# A minibinder for a Penicillium lectin domain protein, edit by edit

The target is a ricin B lectin domain-containing protein from Penicillium: MKSFLTLTALAALCNSAYCFREGTYQIGSARLEYTKVLTEVPGQEDLVFKTVTGHPGQIWDFTLTDEEDYFLVTNTLGAYIDCPALDSLCTAGEDPTSYRLEIVADNTYELVANGTGYFLRLADDNKLKLAGYGPGPEQEFILTEASEA

The starting design is a 66-residue minibinder: LIARRLRRLIEWLRRNRGGNPRIRRALDDTSRQFNALVRQGASAAQFNELFKQLRRQLIPIFREMQ

In silico complex, binder last:
């Protein structure tokens, strides 16, 4: 019963205007224009924000896990976001990873790596890194549904 | 979880890139294996290996399209 109530409460909250739904999204940066999204370039390890083209490396599925507010995040090429250490660049990984979404504005979220308390953050050269909390647009990501992109 | 994710990946690619014959062949092969794993009641690890197998086929195709 307690587990059911927890899931029910999350489902009820997911019907609000700020509730995040499972689905496929493009991941933009609040620091960059909406035209740049998190991208896996085939053959490159480092993830990078690049101009939207609809490439499968730019389309990320968010699937709710058994942990409240944690989502498995996988792009349509089958990569996960792998950030091995604080201040390291994030790469396209093959091992499942999950992130907690914390809403900061309409369609805008902070993503916290499971088990660490560290935040995804825009890095130099439009790359992505794992960092300690530092409020501002560099750690804020715009999640836009990618229904037909 | 992994099986559901793989099904959605296959469906997205078929809908959005299914006109490419190399991609369609990879998806058709993966779909046949996926259905066999479902009938067998396969583990999440087996579905994840199929997921990685599809990814290894897709990367060179999409690298050439860049």
């Amino acid at each position: 019963m307690k587990s059911f109530l927890t899931l029910t409460a999350l489902a009820a909250l997911c019907n609000s205007a700020y509730c995040f739904r499972e689905g496929t999204y493009q991941i933009g940066s609040a620091r960059l224009e909406y035209t740049k999204v998190l991208t896996e370039v085939p053959g490159q390890e480092d993830l990078v924000f690049k101009t939207v083209t609809g490439h499968p490396g730019q389309i990320w599925d968010f699937t709710l896990t058994d942990e409240e507010d944690y989502f498995l995040v996988t792009n349509t090429l089958g990569a996960y976001i792998d950030c091995p250490a604080l201040d390291s660049l994030c790469t396209a990984g093959e091992d499942p990873t999950s992130y907690r979404l914390e809403i900061v504005a309409d369609n805008t979220y902070e993503l916290v790596a499971n088990g660490t308390g560290y935040f995804l953050r825009l890095a130099d050269d439009n790359k992505l890194k794992l960092a300690g909390y530092g409020p501002g647009p560099e750690q804020e990501f715009i999640l836009t549904e990618a229904s037909e992109a | 979880l992994i099986a559901r994710r793989l099904r959605r990946l296959i469906e997205w690619l078929r809908r959005n890139r299914g006109g490419n014959p190399r991609i369609r062949r990879a998806l058709d092969d993966t779909s046949r294996q996926f259905n066999a794993l479902v009938r067998q009641g396969a583990s999440a690890a087996q579905f994840n290996e199929l997921f990685k197998q599809l990814r290894r086929q897709l990367i060179p195709i999409f690298r050439e399209m860049q």

The site centres on target residues Thr74 to Tyr80, which offer threonine and tyrosine hydroxyls, accessible backbone and the nonpolar Leu77. Around them lie the target's Pro42, Pro56 and Pro96 and its acidic Glu22, Glu40, Asp61 and Glu94. The binder meets this surface with its first and third helices.

Everything said here about structures and outcomes comes from computational prediction, not measurement. Each trial is compared with the best design so far, called the parent, and every edit is to the binder.

## Trial 1: L1E

L1E leaves predicted affinity about the same, and the parent stays. At the binder's N-terminus, Leu1 rests against the target's Thr63 and Leu72. Glutamate finds no lasting partner there, while binder Arg15 picks up a contact with target Glu148. The leucine's packing seems to be worth little.

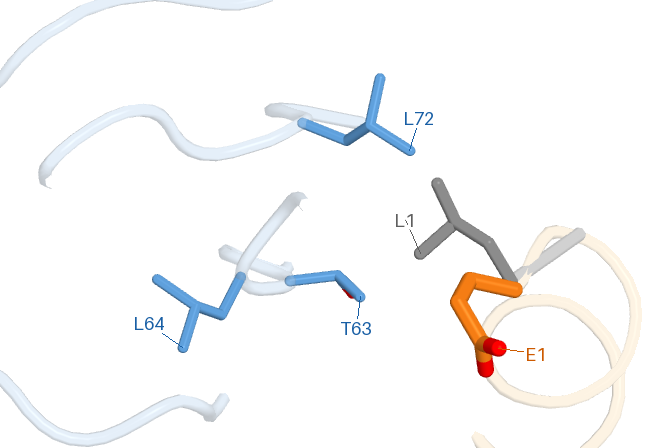
L1E beside target Thr63, Leu64 and Leu72, with the old side chain in gray, the new one in orange and target residues in blue. Only one of the repeated predictions is pictured each time, with dashes for its possible hydrogen bonds; the text follows the consensus of the predictions, so the two can differ.

## Trial 2: F62Y

F62Y comes out level in the prediction and is not kept. Phe62, in the binder's third helix, lies against target Pro42, Pro56 and Leu77. Tyrosine holds on to Pro56 and Leu77 but loses Pro42. Either aromatic ring appears to suit this nonpolar patch, with no evident benefit from the hydroxyl.

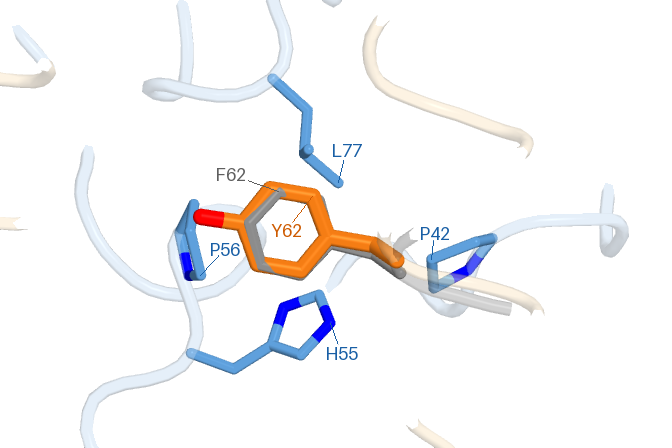
F62Y with target Pro42, His55, Pro56 and Leu77.

## Trial 3: R8M+L13G

R8M+L13G is predicted to bind worse and is dropped. In the parent's first helix, Arg8 forms a salt bridge with target Asp61 and a hydrogen bond to target Thr63, while Leu13 touches target Pro56 and Thr76. The variant cannot be placed reliably, so its contacts are unknown. Methionine lacks the charge for a salt bridge, and glycine removes packing surface and tends to loosen helices. Either edit could be responsible.

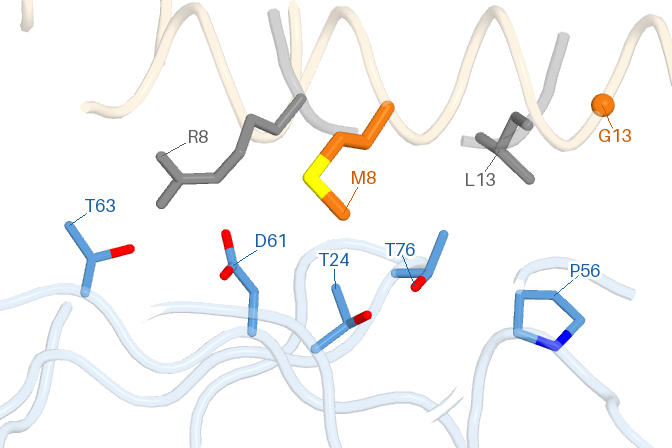
R8M+L13G with target Thr24, Pro56, Asp61, Thr63 and Thr76.

## Trial 4: R55A

Predicted affinity falls sharply with R55A, so the arginine stays. From the binder's third helix, Arg55 pairs with the target's Glu40, hydrogen-bonds to its Leu77 backbone and lies across its Gly78 and Ala79. The prediction gives the variant no dependable position on the target. Alanine has neither the reach nor the charge for these interactions, which suggests that Arg55 is an anchor.

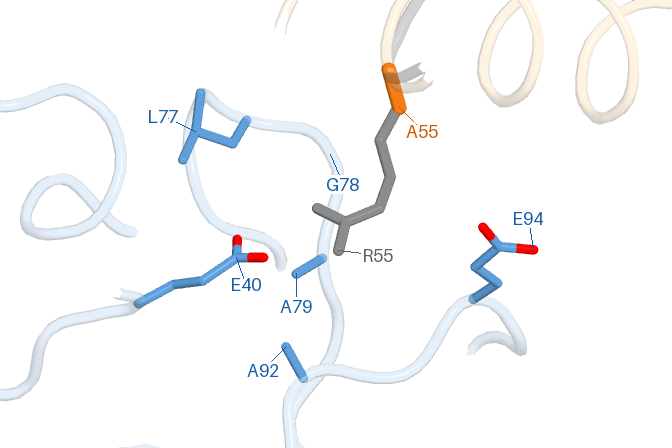
R55A laid onto the parent's pose, with target Glu40, Leu77, Gly78 and Ala79 among the residues drawn.

## Trial 5: R17V+R63E

R17V+R63E is expected to be a much weaker binder and is set aside. The parent's Arg17, in the first helix, hydrogen-bonds to the backbone of target Gly54, and its Arg63, in the third, only grazes target Pro42 and Gly43. How the variant sits is uncertain. A valine side chain cannot make that hydrogen bond, and glutamate brings negative charge toward an acidic target, but the trial does not separate these possible costs.

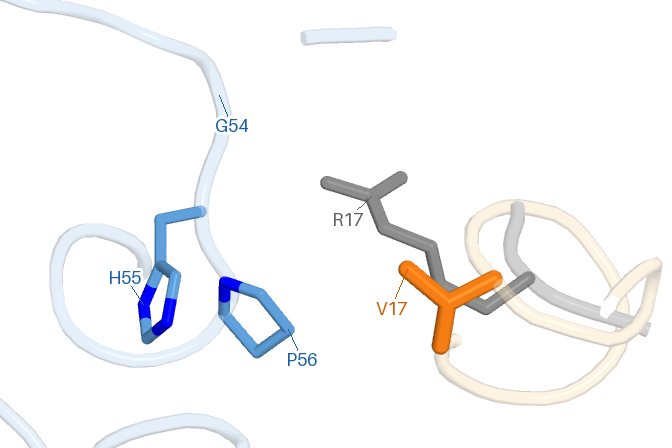
R17V laid onto the parent's pose, near target Gly54, His55 and Pro56.

## Trial 6: K52N

K52N comes out far behind in the prediction, and the parent stands. Lys52 in the binder's third helix lies against target Glu94, and no trustworthy arrangement emerges with asparagine. A long, positive side chain plausibly suits the target's neighbouring acids Glu94 and Asp95, although the parent's modest contact does not by itself explain so large a loss.

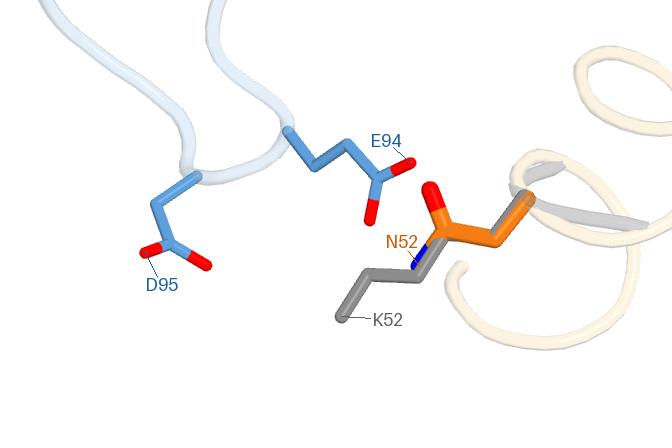
K52N laid onto the parent's pose, beside target Glu94 and Asp95.

## Trial 7: F51Q

F51Q is expected to enhance affinity greatly, and this variant becomes the parent. Phe51, in the binder's third helix, covers target Thr74, Gly78 and Tyr80. Glutamine still touches Gly78 and now hydrogen-bonds to its backbone and to Tyr80, while binder Arg55 gives up its own contact with that glycine.

A phenyl ring can cover polar groups without satisfying them, whereas an amide both donates and accepts hydrogen bonds. That better match is the likely source of the gain.

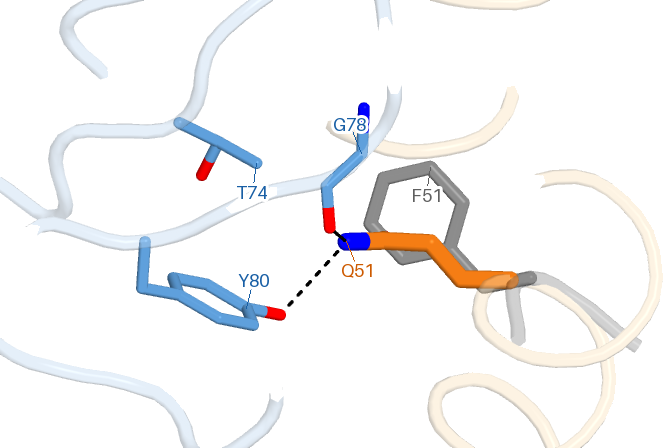
F51Q with target Thr74, Gly78 and Tyr80.

## Trial 8: I2H+L13K

With I2H+L13K, predicted affinity falls, and neither first-helix edit is kept. His2 touches target Pro96, as isoleucine does. Lys13 keeps the leucine's contact with target Thr76 but loses target Pro56, and binder Arg17 lets go of target Gly54. Added contacts, from binder Arg8 to target Asp61 and from binder Gln51 to target Thr74 and Tyr80, do not compensate. Lysine may fit poorly near the nonpolar proline, though the histidine could also contribute.

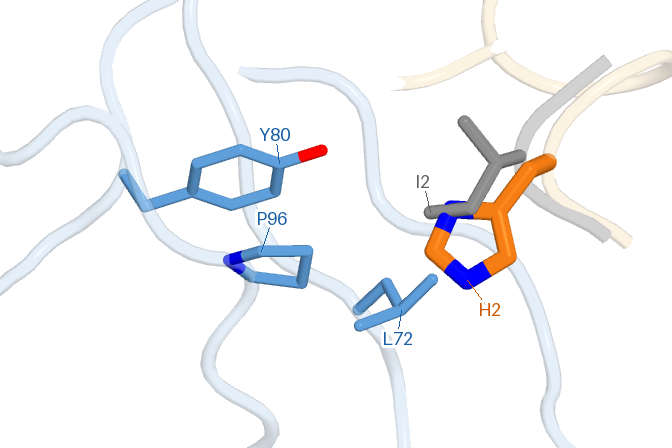
I2H with target Leu72, Tyr80 and Pro96.

## Trial 9: F62L+R63K

F62L+R63K is predicted to bind far worse and is discarded. Binder Leu62 reaches target Pro42 and Leu77 but, unlike phenylalanine, misses Pro56. Binder Lys63 settles against target Pro42 and Gly43, which arginine only brushes.

Elsewhere, the binder's Arg4 loses a hydrogen bond to the target's Leu64 backbone and its Leu13 leaves target Thr76, while its Arg17 and Arg55 gain packing on target Pro56 and Leu77, respectively. Losing the broad aromatic ring is a plausible cause, but neither edit is tested alone.

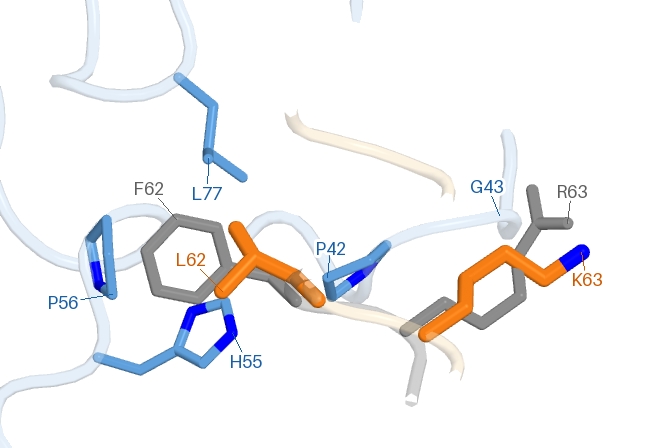
F62L+R63K with target Pro42, Gly43, His55, Pro56 and Leu77.

## Trial 10: R5S

Predicted affinity rises with R5S, which joins F51Q in the parent. Before the edit, Arg5 in the binder's first helix presses on target Asp61, Thr63, Thr74 and Tyr80 and hydrogen-bonds to Thr74 and Tyr80. Serine hardly reaches this surface. Binder Arg8 gains packing on target Asp61, and binder Arg15 loses a salt bridge to target Glu148.

A well-connected side chain is not necessarily a helpful one. Arginine may crowd this spot, with serine leaving its neighbours room to settle.

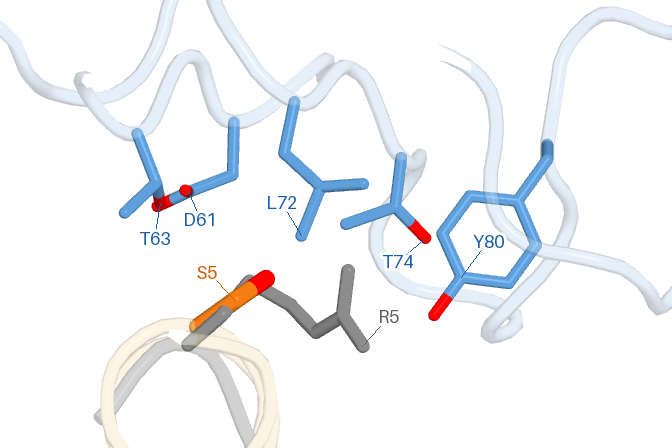
R5S with target Asp61, Thr63, Leu72, Thr74 and Tyr80.

## Trial 11: R63I

R63I makes no appreciable difference to predicted affinity and is not adopted. Isoleucine sits more closely on target Pro42 and Gly43 than arginine does, and binder Arg17 gains contact with target Pro56. Extra packing near the end of the third helix apparently buys little.

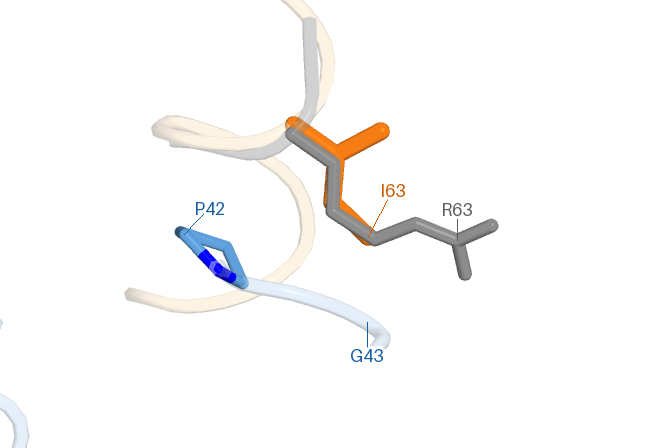
R63I beside target Pro42 and Gly43.

## Trial 12: S5Y+N48M

S5Y+N48M is expected to reduce affinity severely, so the parent is retained. Unlike serine, binder Tyr5 leans on target Thr63, Leu72, Thr74 and Tyr80 and hydrogen-bonds to Tyr80. In the binder's third helix, Asn48 hydrogen-bonds to the target's Tyr80 and Glu94 backbone and touches its Pro96; methionine keeps only the proline contact. Binder Ile2 and Arg8 also lose packing on target Pro96 and Asp61, respectively. Renewed crowding and the loss of the asparagine's bonds may both matter.

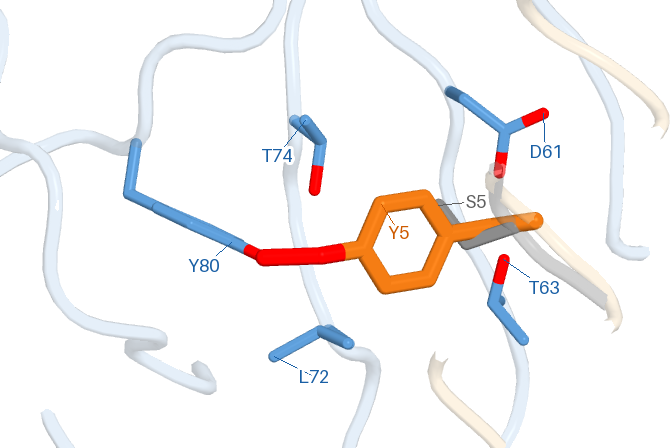
S5Y with target Asp61, Thr63, Leu72, Thr74 and Tyr80.

## Trial 13: R4L+L13P

The prediction puts R4L+L13P far behind, and both edits are dropped. Binder Arg4 forms a salt bridge with the target's Glu22 and a hydrogen bond to its Leu64 backbone, whereas leucine makes no stable contact. Binder Leu13 touches target Pro56 in this parent, and proline touches target Thr76 instead. Binder Trp12 also loses target Pro56, and binder Arg17 its bond to target Gly54. Proline may distort the first helix, but that cannot be separated from the missing salt bridge.

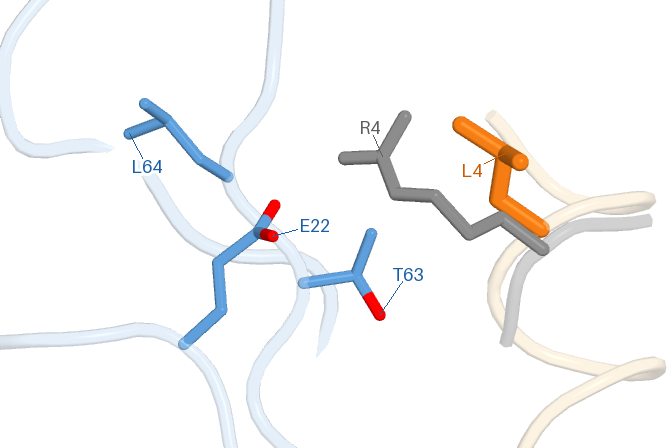
R4L with target Glu22, Thr63 and Leu64.

## Trial 14: R15K

R15K is predicted to bind about as well as the parent, which stays. Neither arginine nor lysine at this first-helix position holds a persistent contact with the target, so the swap has little to disturb.

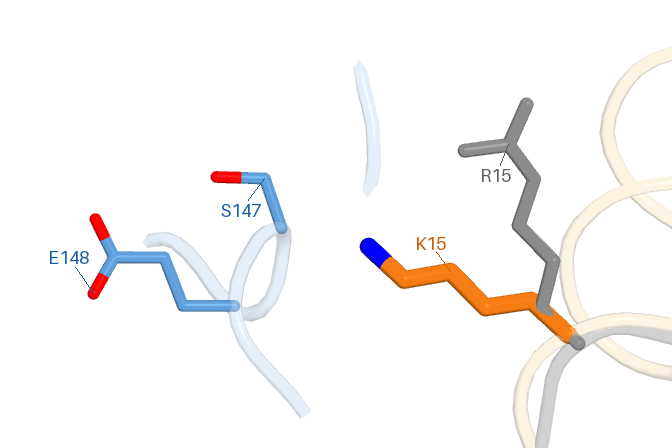
R15K near target Ser147 and Glu148.

## Trial 15: R15L

Predicted affinity holds steady with R15L, and the edit is not carried forward. Leucine, like arginine here, has no regular partner on the target. Since this edit also removes the charge, binder position 15 seems to contribute little to the interface.

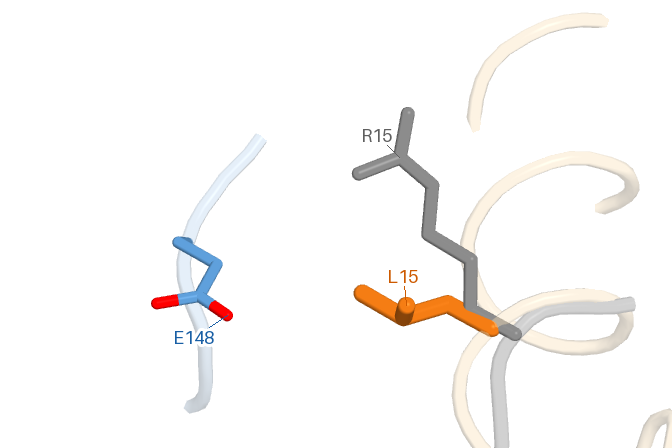
R15L near target Glu148.

## Trial 16: S5H

S5H is expected to be a weaker binder, so serine stays. Where serine only skims the target, histidine lies against its Thr63, Leu72, Thr74 and Tyr80 and hydrogen-bonds to Tyr80. Arginine and histidine both trail serine in single-edit comparisons, and the tyrosine variant is consistent with them. The simplest inference is that binder position 5 has little room for bulk.

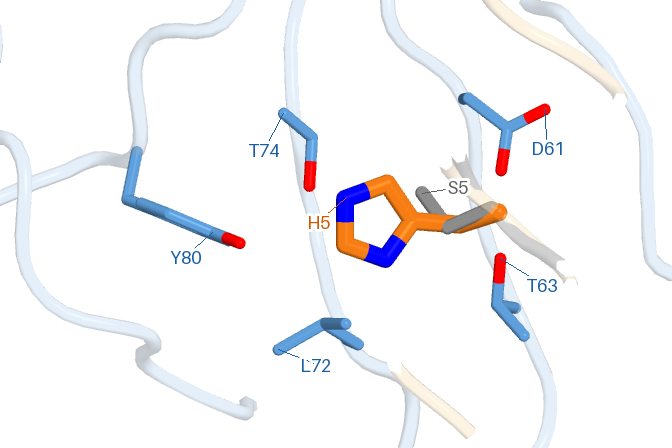
S5H with target Asp61, Thr63, Leu72, Thr74 and Tyr80.

## Trial 17: L1S+L9Q

L1S+L9Q comes out ahead in the prediction, and both edits enter the parent. Binder Ser1 trades the leucine's packing on target Thr63, Thr65 and Leu72 for a backbone-to-backbone hydrogen bond with target Leu64. In the binder's first helix, Gln9 keeps the leucine's contact with target Thr76 and adds a hydrogen bond to that residue's backbone.

In exchange, binder Arg4 and Asn48 lose their respective hydrogen bonds to target Leu64 and Tyr80, and binder Leu13 leaves target Pro56. The new glutamine echoes F51Q by pairing with target backbone, but the gain could come from either edit or both.

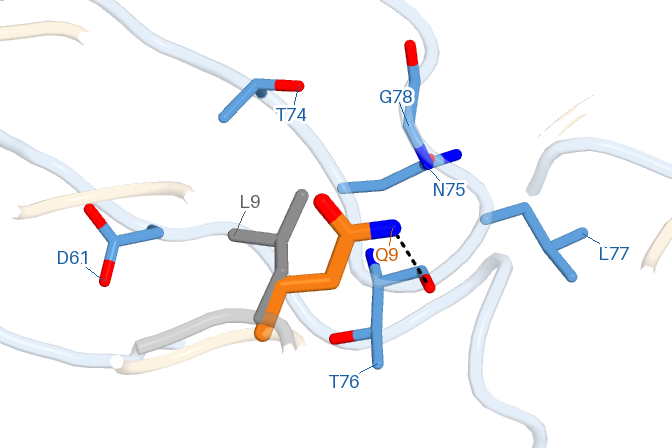
L9Q with target Asp61 and the stretch from Thr74 to Gly78.

## Trial 18: N16K

N16K is expected to leave affinity essentially unchanged and is not kept. Asn16, in the binder's first helix, just brushes target Glu148. Lysine reaches the backbone of target Ala149 with a hydrogen bond, while binder Arg63 loses contact with target Gly43. Chain ends are often mobile, which may be why a bond to the target's C-terminus adds little.

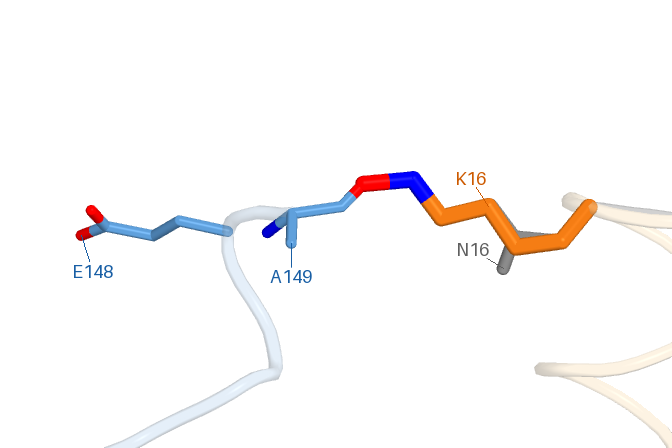
N16K beside target Glu148 and Ala149.

## The resulting design

The best design carries L1S+R5S+L9Q+F51Q. It is predicted to bind far better than the start, and its interface is modelled with confidence.

Its sequence is: SIARSLRRQIEWLRRNRGGNPRIRRALDDTSRQFNALVRQGASAAQFNELQKQLRRQLIPIFREMQ

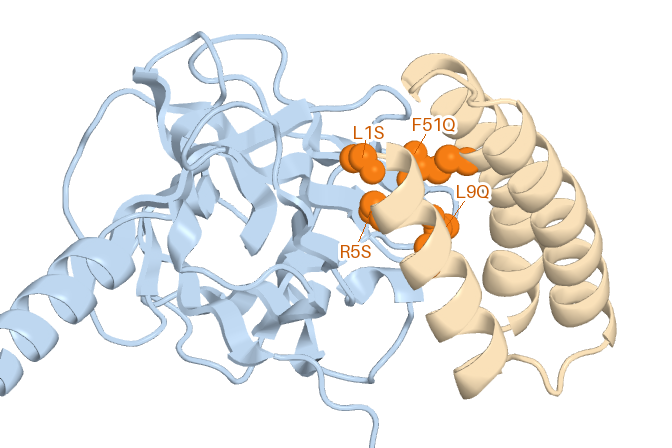
The whole final complex, with the target in pale blue, the binder in pale orange and the side chains that differ from the start as orange spheres.

## What this target wants from a binder

At the centre of the site, the predictions favor side chains that hydrogen-bond as well as pack. The clearest case is binder Gln51, which bonds to target Thr74 and Tyr80 in the final model. Binder Gln9, bonded to the target's Thr76 backbone, is favored too, though tested only alongside Ser1. Binder position 5 does best small, and its serine ends up hydrogen-bonded to target Asp61.

Around that centre, the predictions favor long, positive side chains facing the target's acids. Binder Arg55 pairs with target Glu40, and binder Lys52 meets target Glu94 and Asp95; single edits support both. Binder Arg4 and Arg8, facing target Glu22 and Asp61, have support only from paired edits. The target's nonpolar Pro42, Pro56 and Leu77 appear to suit an aromatic ring at binder position 62, with the binder's Trp12, Leu58 and Ile59 adding packing that no trial tests.

The predictions argue against removing those positive charges, putting bulk at binder position 5 or returning phenylalanine to position 51. Replacing binder Leu13 with glycine, lysine or proline, or Asn48 with methionine, also looks risky, though each change comes with a second edit. Little is expected from varying binder position 15 or from adding contacts at positions 16 and 63.